# Designing an antibody Fv against a Mycolicibacterium DUF4333 protein

The target is a DUF4333 domain-containing protein from unclassified Mycolicibacterium.

Target sequence: MAGCTVSVGGRVGAPAEIAPDVPHVPRAGLEKSIKEDLSAKAGVELKSVTCDGLLKGTVGATQRCVATGADGVSYGITVRTKSVTGTHVKFDITVDDEPIK

Starting heavy (HC) and light (LC) chains, each numbered sequentially: VH: EVQLVESGGGLVQPGGSLRLSCAASGFTFSLFKMHWVRQSPGKGLEWVARINVGNGIIRYADSVKGRFTISADTSKNTAYLQMNSLRAEDTAIYYCSRNILFLPPALDYWGQGTLVTVSS VL: DIQMTQSPILLSASVGDRVTITCRASQDISNFLAWYQQRTNGSPRLLIYSASYLQSGVPSRFSGSRSGTDFTLTISSLQPEDEADYYCQQGYDYPYTFGAGTKVEIK

Every structure and binding effect here is computed rather than measured.

1. Would N to S at HC position 55, F to Y at LC position 32 and Y to I at LC position 92 be worth adopting? Result: Not especially; predicted binding barely changes, and the starting sequence remains the working design. LC 32 stops resting against target V73 and P99, and LC 92 lets go of target K101. The contacts do not explain why these losses cost so little.

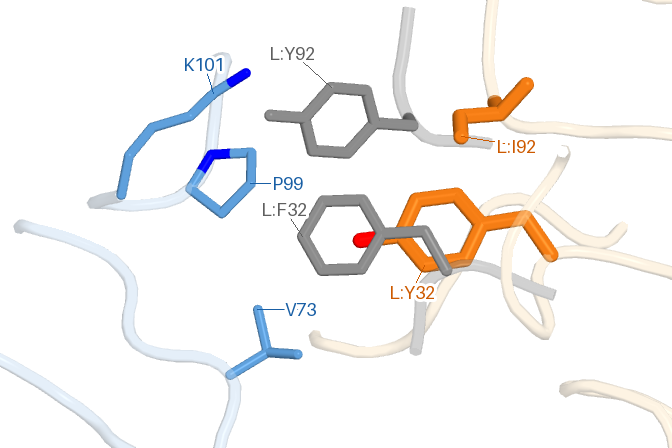
The edits at LC 32 and 92 with target V73, P99 and K101, showing old side chains in gray, new ones in orange and target residues in blue. Only one of the repeated predictions is pictured each time, with dashes for its possible hydrogen bonds; the text goes by what most predictions agree on, which may be fewer bonds.

2. Is a variant with S to P at HC position 30 and Y to H at LC position 94 at least as good as the working design? Result: Yes, it roughly matches it in prediction, but is not carried forward. Proline gives up a hydrogen bond to the backbone of target M1, while histidine gains one to target E98, so the effects may cancel.

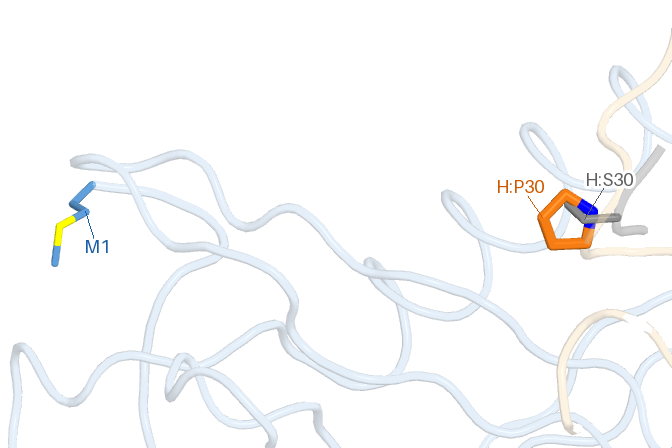
S to P at HC position 30, with target M1.

3. What do G to L at HC position 54 and L to I at HC position 101 do to the interaction? Result: They tighten it in the model, and both enter the working design. HC 54 has no lasting contact before or after. HC 101, in CDR-H3, leaves target A42 and only grazes target Y75 and V95. The pose shifts and HC F102 loses some packing, so the contacts leave the gain unexplained.

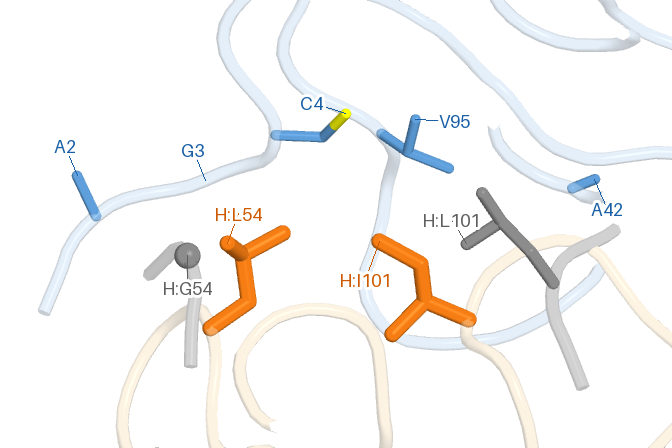
The edits at HC 54 and 101, with target A2, G3, C4, A42 and V95.

4. Do L to I at HC position 54 and Y to D at LC position 49 compromise recognition? Result: Yes, predicted recognition is badly compromised, and both are dropped. HC 54 still has no steady partner. In the framework, LC Y49 lies against target D71, and aspartate replaces that ring with a like charge. Repulsion is the likely problem, and hydrogen bonds from LC N31 and Y53 to that target loop also disappear.

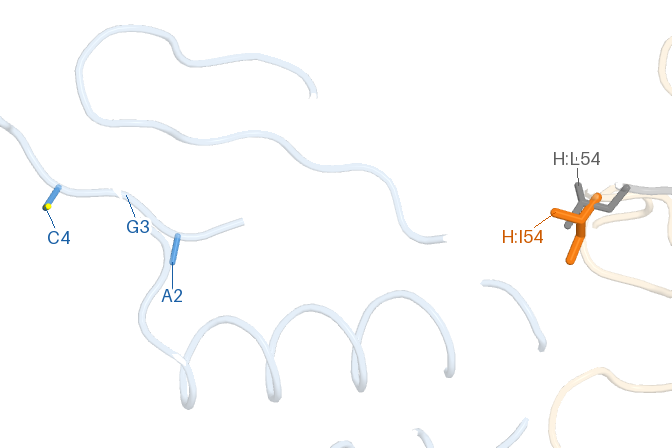
L to I at HC position 54, with target A2, G3 and C4.

5. K to R at HC position 33, I to R at HC position 57 and Y to F at LC position 49: keep or toss? Result: Toss; predicted binding worsens. HC R33 retains the hydrogen bond to the backbone of target D97 and adds a salt bridge, but HC 57 leaves D97 for target C4. LC F49 still meets target D71. Lost packing around D97 may outweigh the new charge pair, though no edit is isolated.

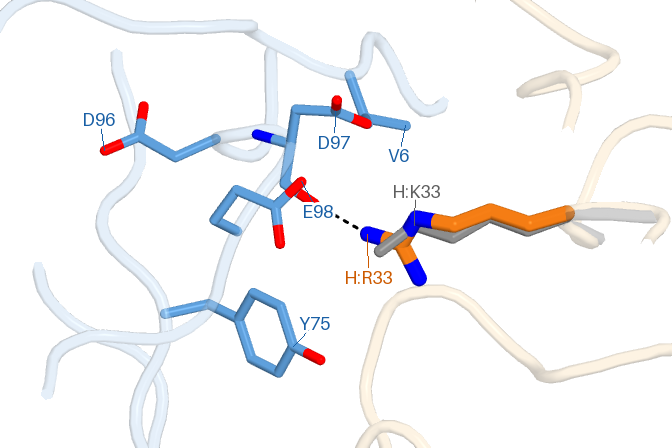
K to R at HC position 33, with target D96, D97 and E98 and the old binder overlaid on the new pose.

6. Do P to S at HC position 104 and A to G at HC position 106 damage binding? Result: They don't; computed binding is stable, and the working design stays as it is. Serine, like proline, only brushes target D71 and V73, and HC 106 makes no steady contact either way. There seems to be little to lose here.

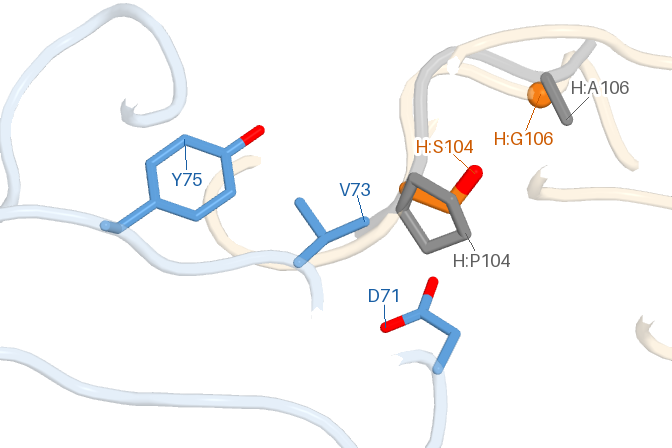
The edits at HC 104 and 106, with target D71, V73 and Y75.

7. Would K to H at HC position 33 and D to W at LC position 93 be worth keeping? Result: No, predicted binding declines sharply. Histidine hydrogen bonds to target D97 but lacks lysine's packing and its bond to the backbone, and the pose shifts. LC 93 only skims target K101 in either form, which makes the loss of lysine's long reach the likelier cause.

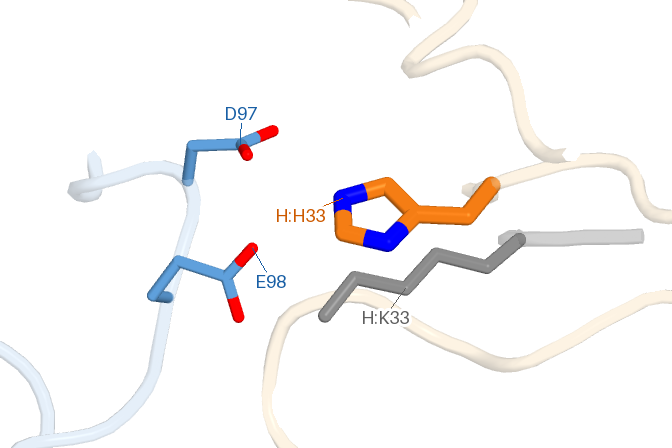
K to H at HC position 33, with target D97 and E98.

8. Does a variant with K to F at HC position 33, P to I at HC position 104 and Y to N at LC position 49 measure up to the working design? Result: No, it is predicted to fall far short. Phenylalanine's side chain cannot hydrogen bond to the backbone of target D97, and target E98 loses HC R50 and LC Y94 while pairing with HC R59. HC I104 gains packing against target Y75 and P99, and LC N49 trades packing for a hydrogen bond to target D71, apparently without making up the difference.

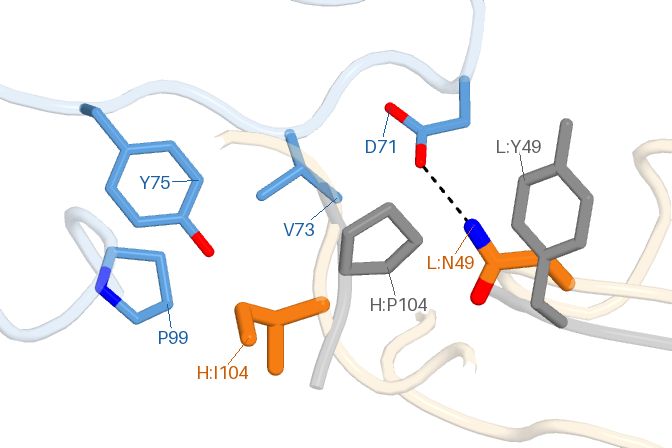
The edits at HC 104 and LC 49, with target D71, V73, Y75 and P99.

9. What happens to the interaction with L to F at HC position 31, I to S at HC position 101 and P to S at HC position 104? Result: It is predicted to tighten, and all three join the working design. Where leucine only grazes target K41, the larger HC F31 settles against the target helix at L38, K41 and A42. HC S101 stays peripheral, and HC S104 gains a backbone hydrogen bond to target D71. Since variant 6 includes that serine without benefit, the ring is a plausible contributor, but the credit cannot be separated.

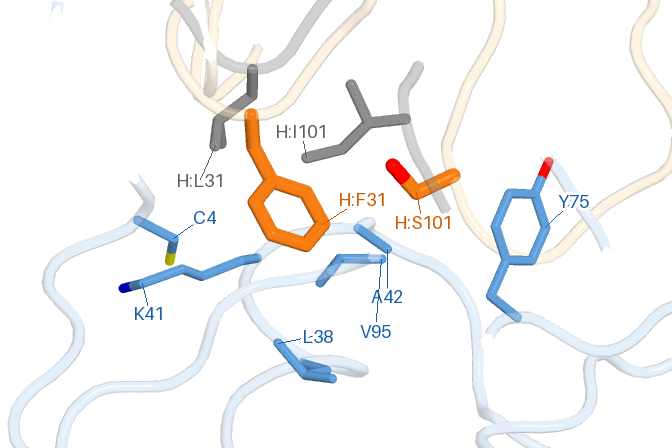
The edits at HC 31 and 101, with target L38, K41, A42, Y75 and V95.

10. Is recognition compromised by I to S at HC position 100, F to Y at LC position 32 and Y to S at LC position 53? Result: Yes, severely in the model, so none is kept. LC S53 loses the ring's packing against target D71, and HC 100 no longer brushes target A42. LC Y32 keeps target V73 and P99 but trades target K101 for a hydrogen bond to the target's I100 backbone. Shrinking bulky side chains to serine may leave the interface poorly filled.

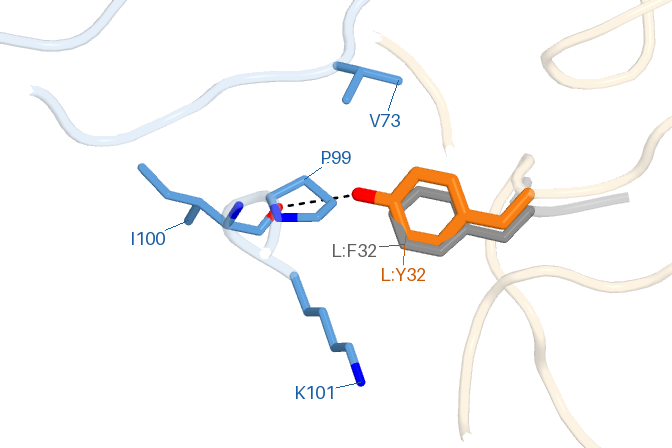
F to Y at LC position 32, with target V73, P99, I100 and K101.

11. L to G at HC position 54, L to I at HC position 103 and Y to R at LC position 92: keep or toss? Result: Toss; modelled binding worsens. LC R92 preserves the contacts with target K101 but sets positive charge beside positive charge, a likely penalty. HC 103 moves its packing from target D71 to V44. The glycine undoes part of variant 3, which may matter even without direct contact.

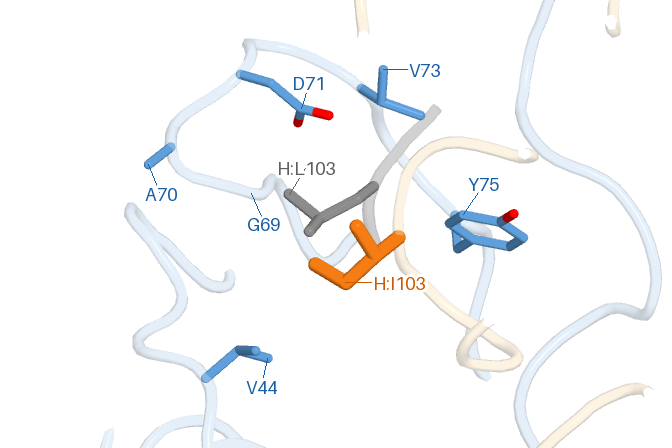
L to I at HC position 103, with target V44, D71 and Y75.

12. Does binding suffer from R to M at HC position 59 and P to E at HC position 105? Result: It doesn't; predicted binding improves, and both enter the working design. HC E105 keeps proline's packing against target P99 and adds a hydrogen bond to target Y75, whose hydroxyl suits a carboxylate. The backbone bond to Y75 passes from HC L103 to HC S104, and L103 now meets target L46. HC M59 only skims target D97 and E98, so the CDR-H3 changes seem the likelier explanation.

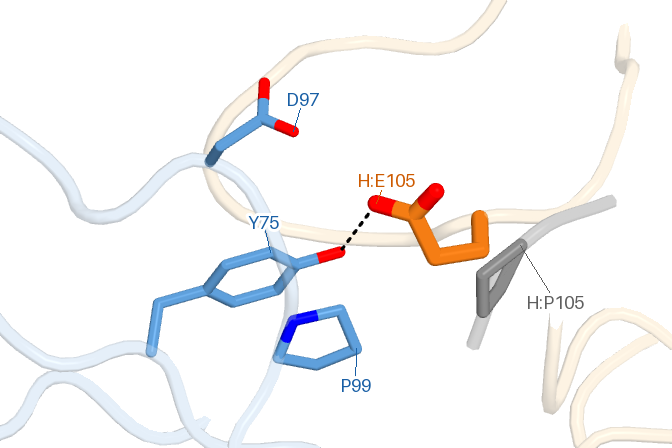
P to E at HC position 105, with target Y75, D97 and P99.

13. Would F to I at HC position 31 and N to T at HC position 52 be worth adopting? Result: No, the prediction is far worse. In the working design, HC F31 leans on target K41 and HC N52 hydrogen bonds to target D97. Either contact could suffer, but the variant cannot be placed reliably, so its contacts are unknown.

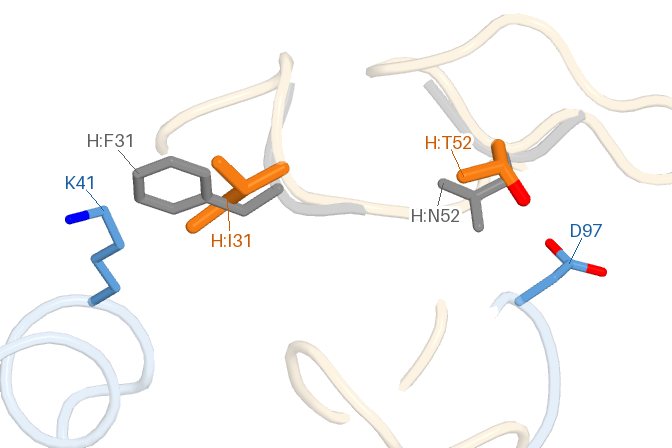
The edits at HC 31 and 52, with target K41 and D97 and the variant overlaid on the earlier pose.

14. Does a variant with F to Q at HC position 31 and N to Y at LC position 31 at least equal the working design? Result: No, predicted binding falls far short. The ring against target K41 and the hydrogen bond from LC N31 to the backbone of target D71 both go. The antibody takes a different pose, with HC Q31 on target H88 and LC Y31 on target A28, suggesting that the old residues help anchor it.

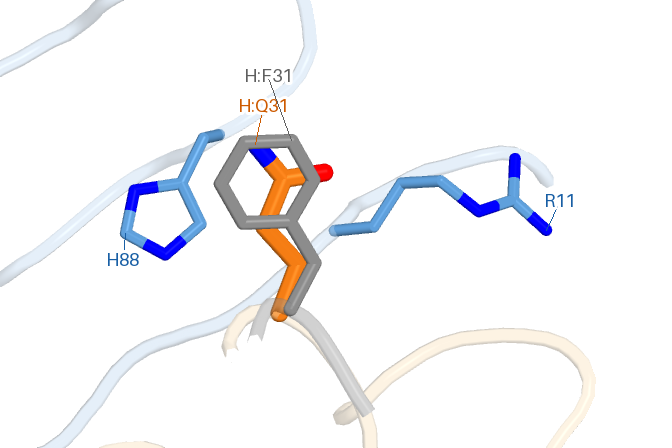
F to Q at HC position 31, with target R11 and H88 and the old binder overlaid on the new pose.

15. What do F to Q at HC position 31 and L to W at HC position 103 do to the interaction? Result: They are predicted to loosen it greatly, and neither is kept. The ring beside target K41 is again removed, and tryptophan may be too bulky for leucine's place against target L46. No dependable pose emerges to check either idea.

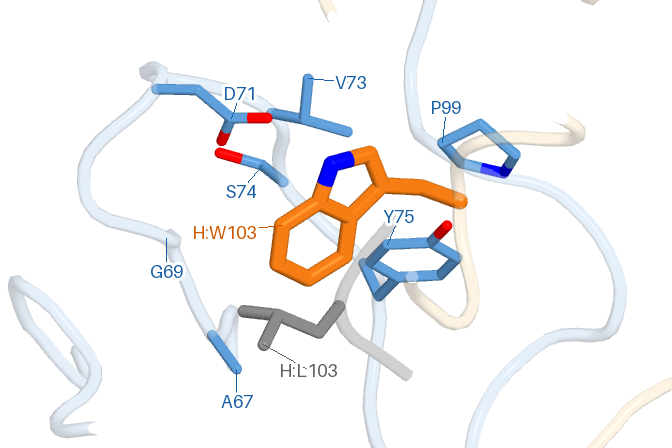
L to W at HC position 103, with target D71, V73 and Y75 and the variant overlaid on the earlier pose.

The best design is variant 12, which inherits the edits of variants 3 and 9 and is predicted to bind far better than the start, with a confidently modelled interface. It carries HC F31, L54, M59, S101, S104 and E105, and its LC is unchanged.

Final sequence: VH: EVQLVESGGGLVQPGGSLRLSCAASGFTFSFFKMHWVRQSPGKGLEWVARINVLNGIIMYADSVKGRFTISADTSKNTAYLQMNSLRAEDTAIYYCSRNISFLSEALDYWGQGTLVTVSS VL: DIQMTQSPILLSASVGDRVTITCRASQDISNFLAWYQQRTNGSPRLLIYSASYLQSGVPSRFSGSRSGTDFTLTISSLQPEDEADYYCQQGYDYPYTFGAGTKVEIK

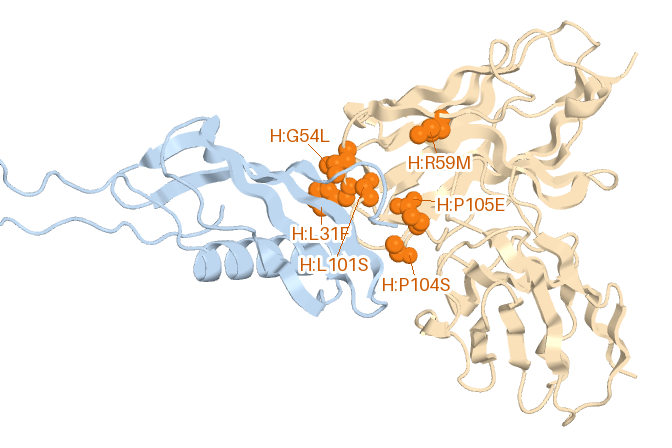
The final complex, with the target pale blue, the binder pale orange and side chains that differ from the start as orange spheres.

For this target, the predictions favor hydrophobic side chains against the helix at L38, K41 and A42 and the nearby L46: rings at HC 31 and 102, and aliphatic residues at HC 100 and 103. Around target D97 they favor hydrogen bond donors and positive charge from HC K33, R50, N52 and N55, with HC I57 for packing. Target Y75 suits a backbone bond from HC S104 and an acceptor at HC 105. Target D71 is held by the rings of LC Y49 and Y53 and the polar LC N31 and S50, while LC F32, Y92 and Y94 cover the target's C-terminal end and tolerate some change.

The predictions disfavor like charges beside target D71 or K101, replacing HC K33 or F31, and removing the rings around target D71. Each of these appears alongside other edits, so the cautions are inferences rather than isolated effects.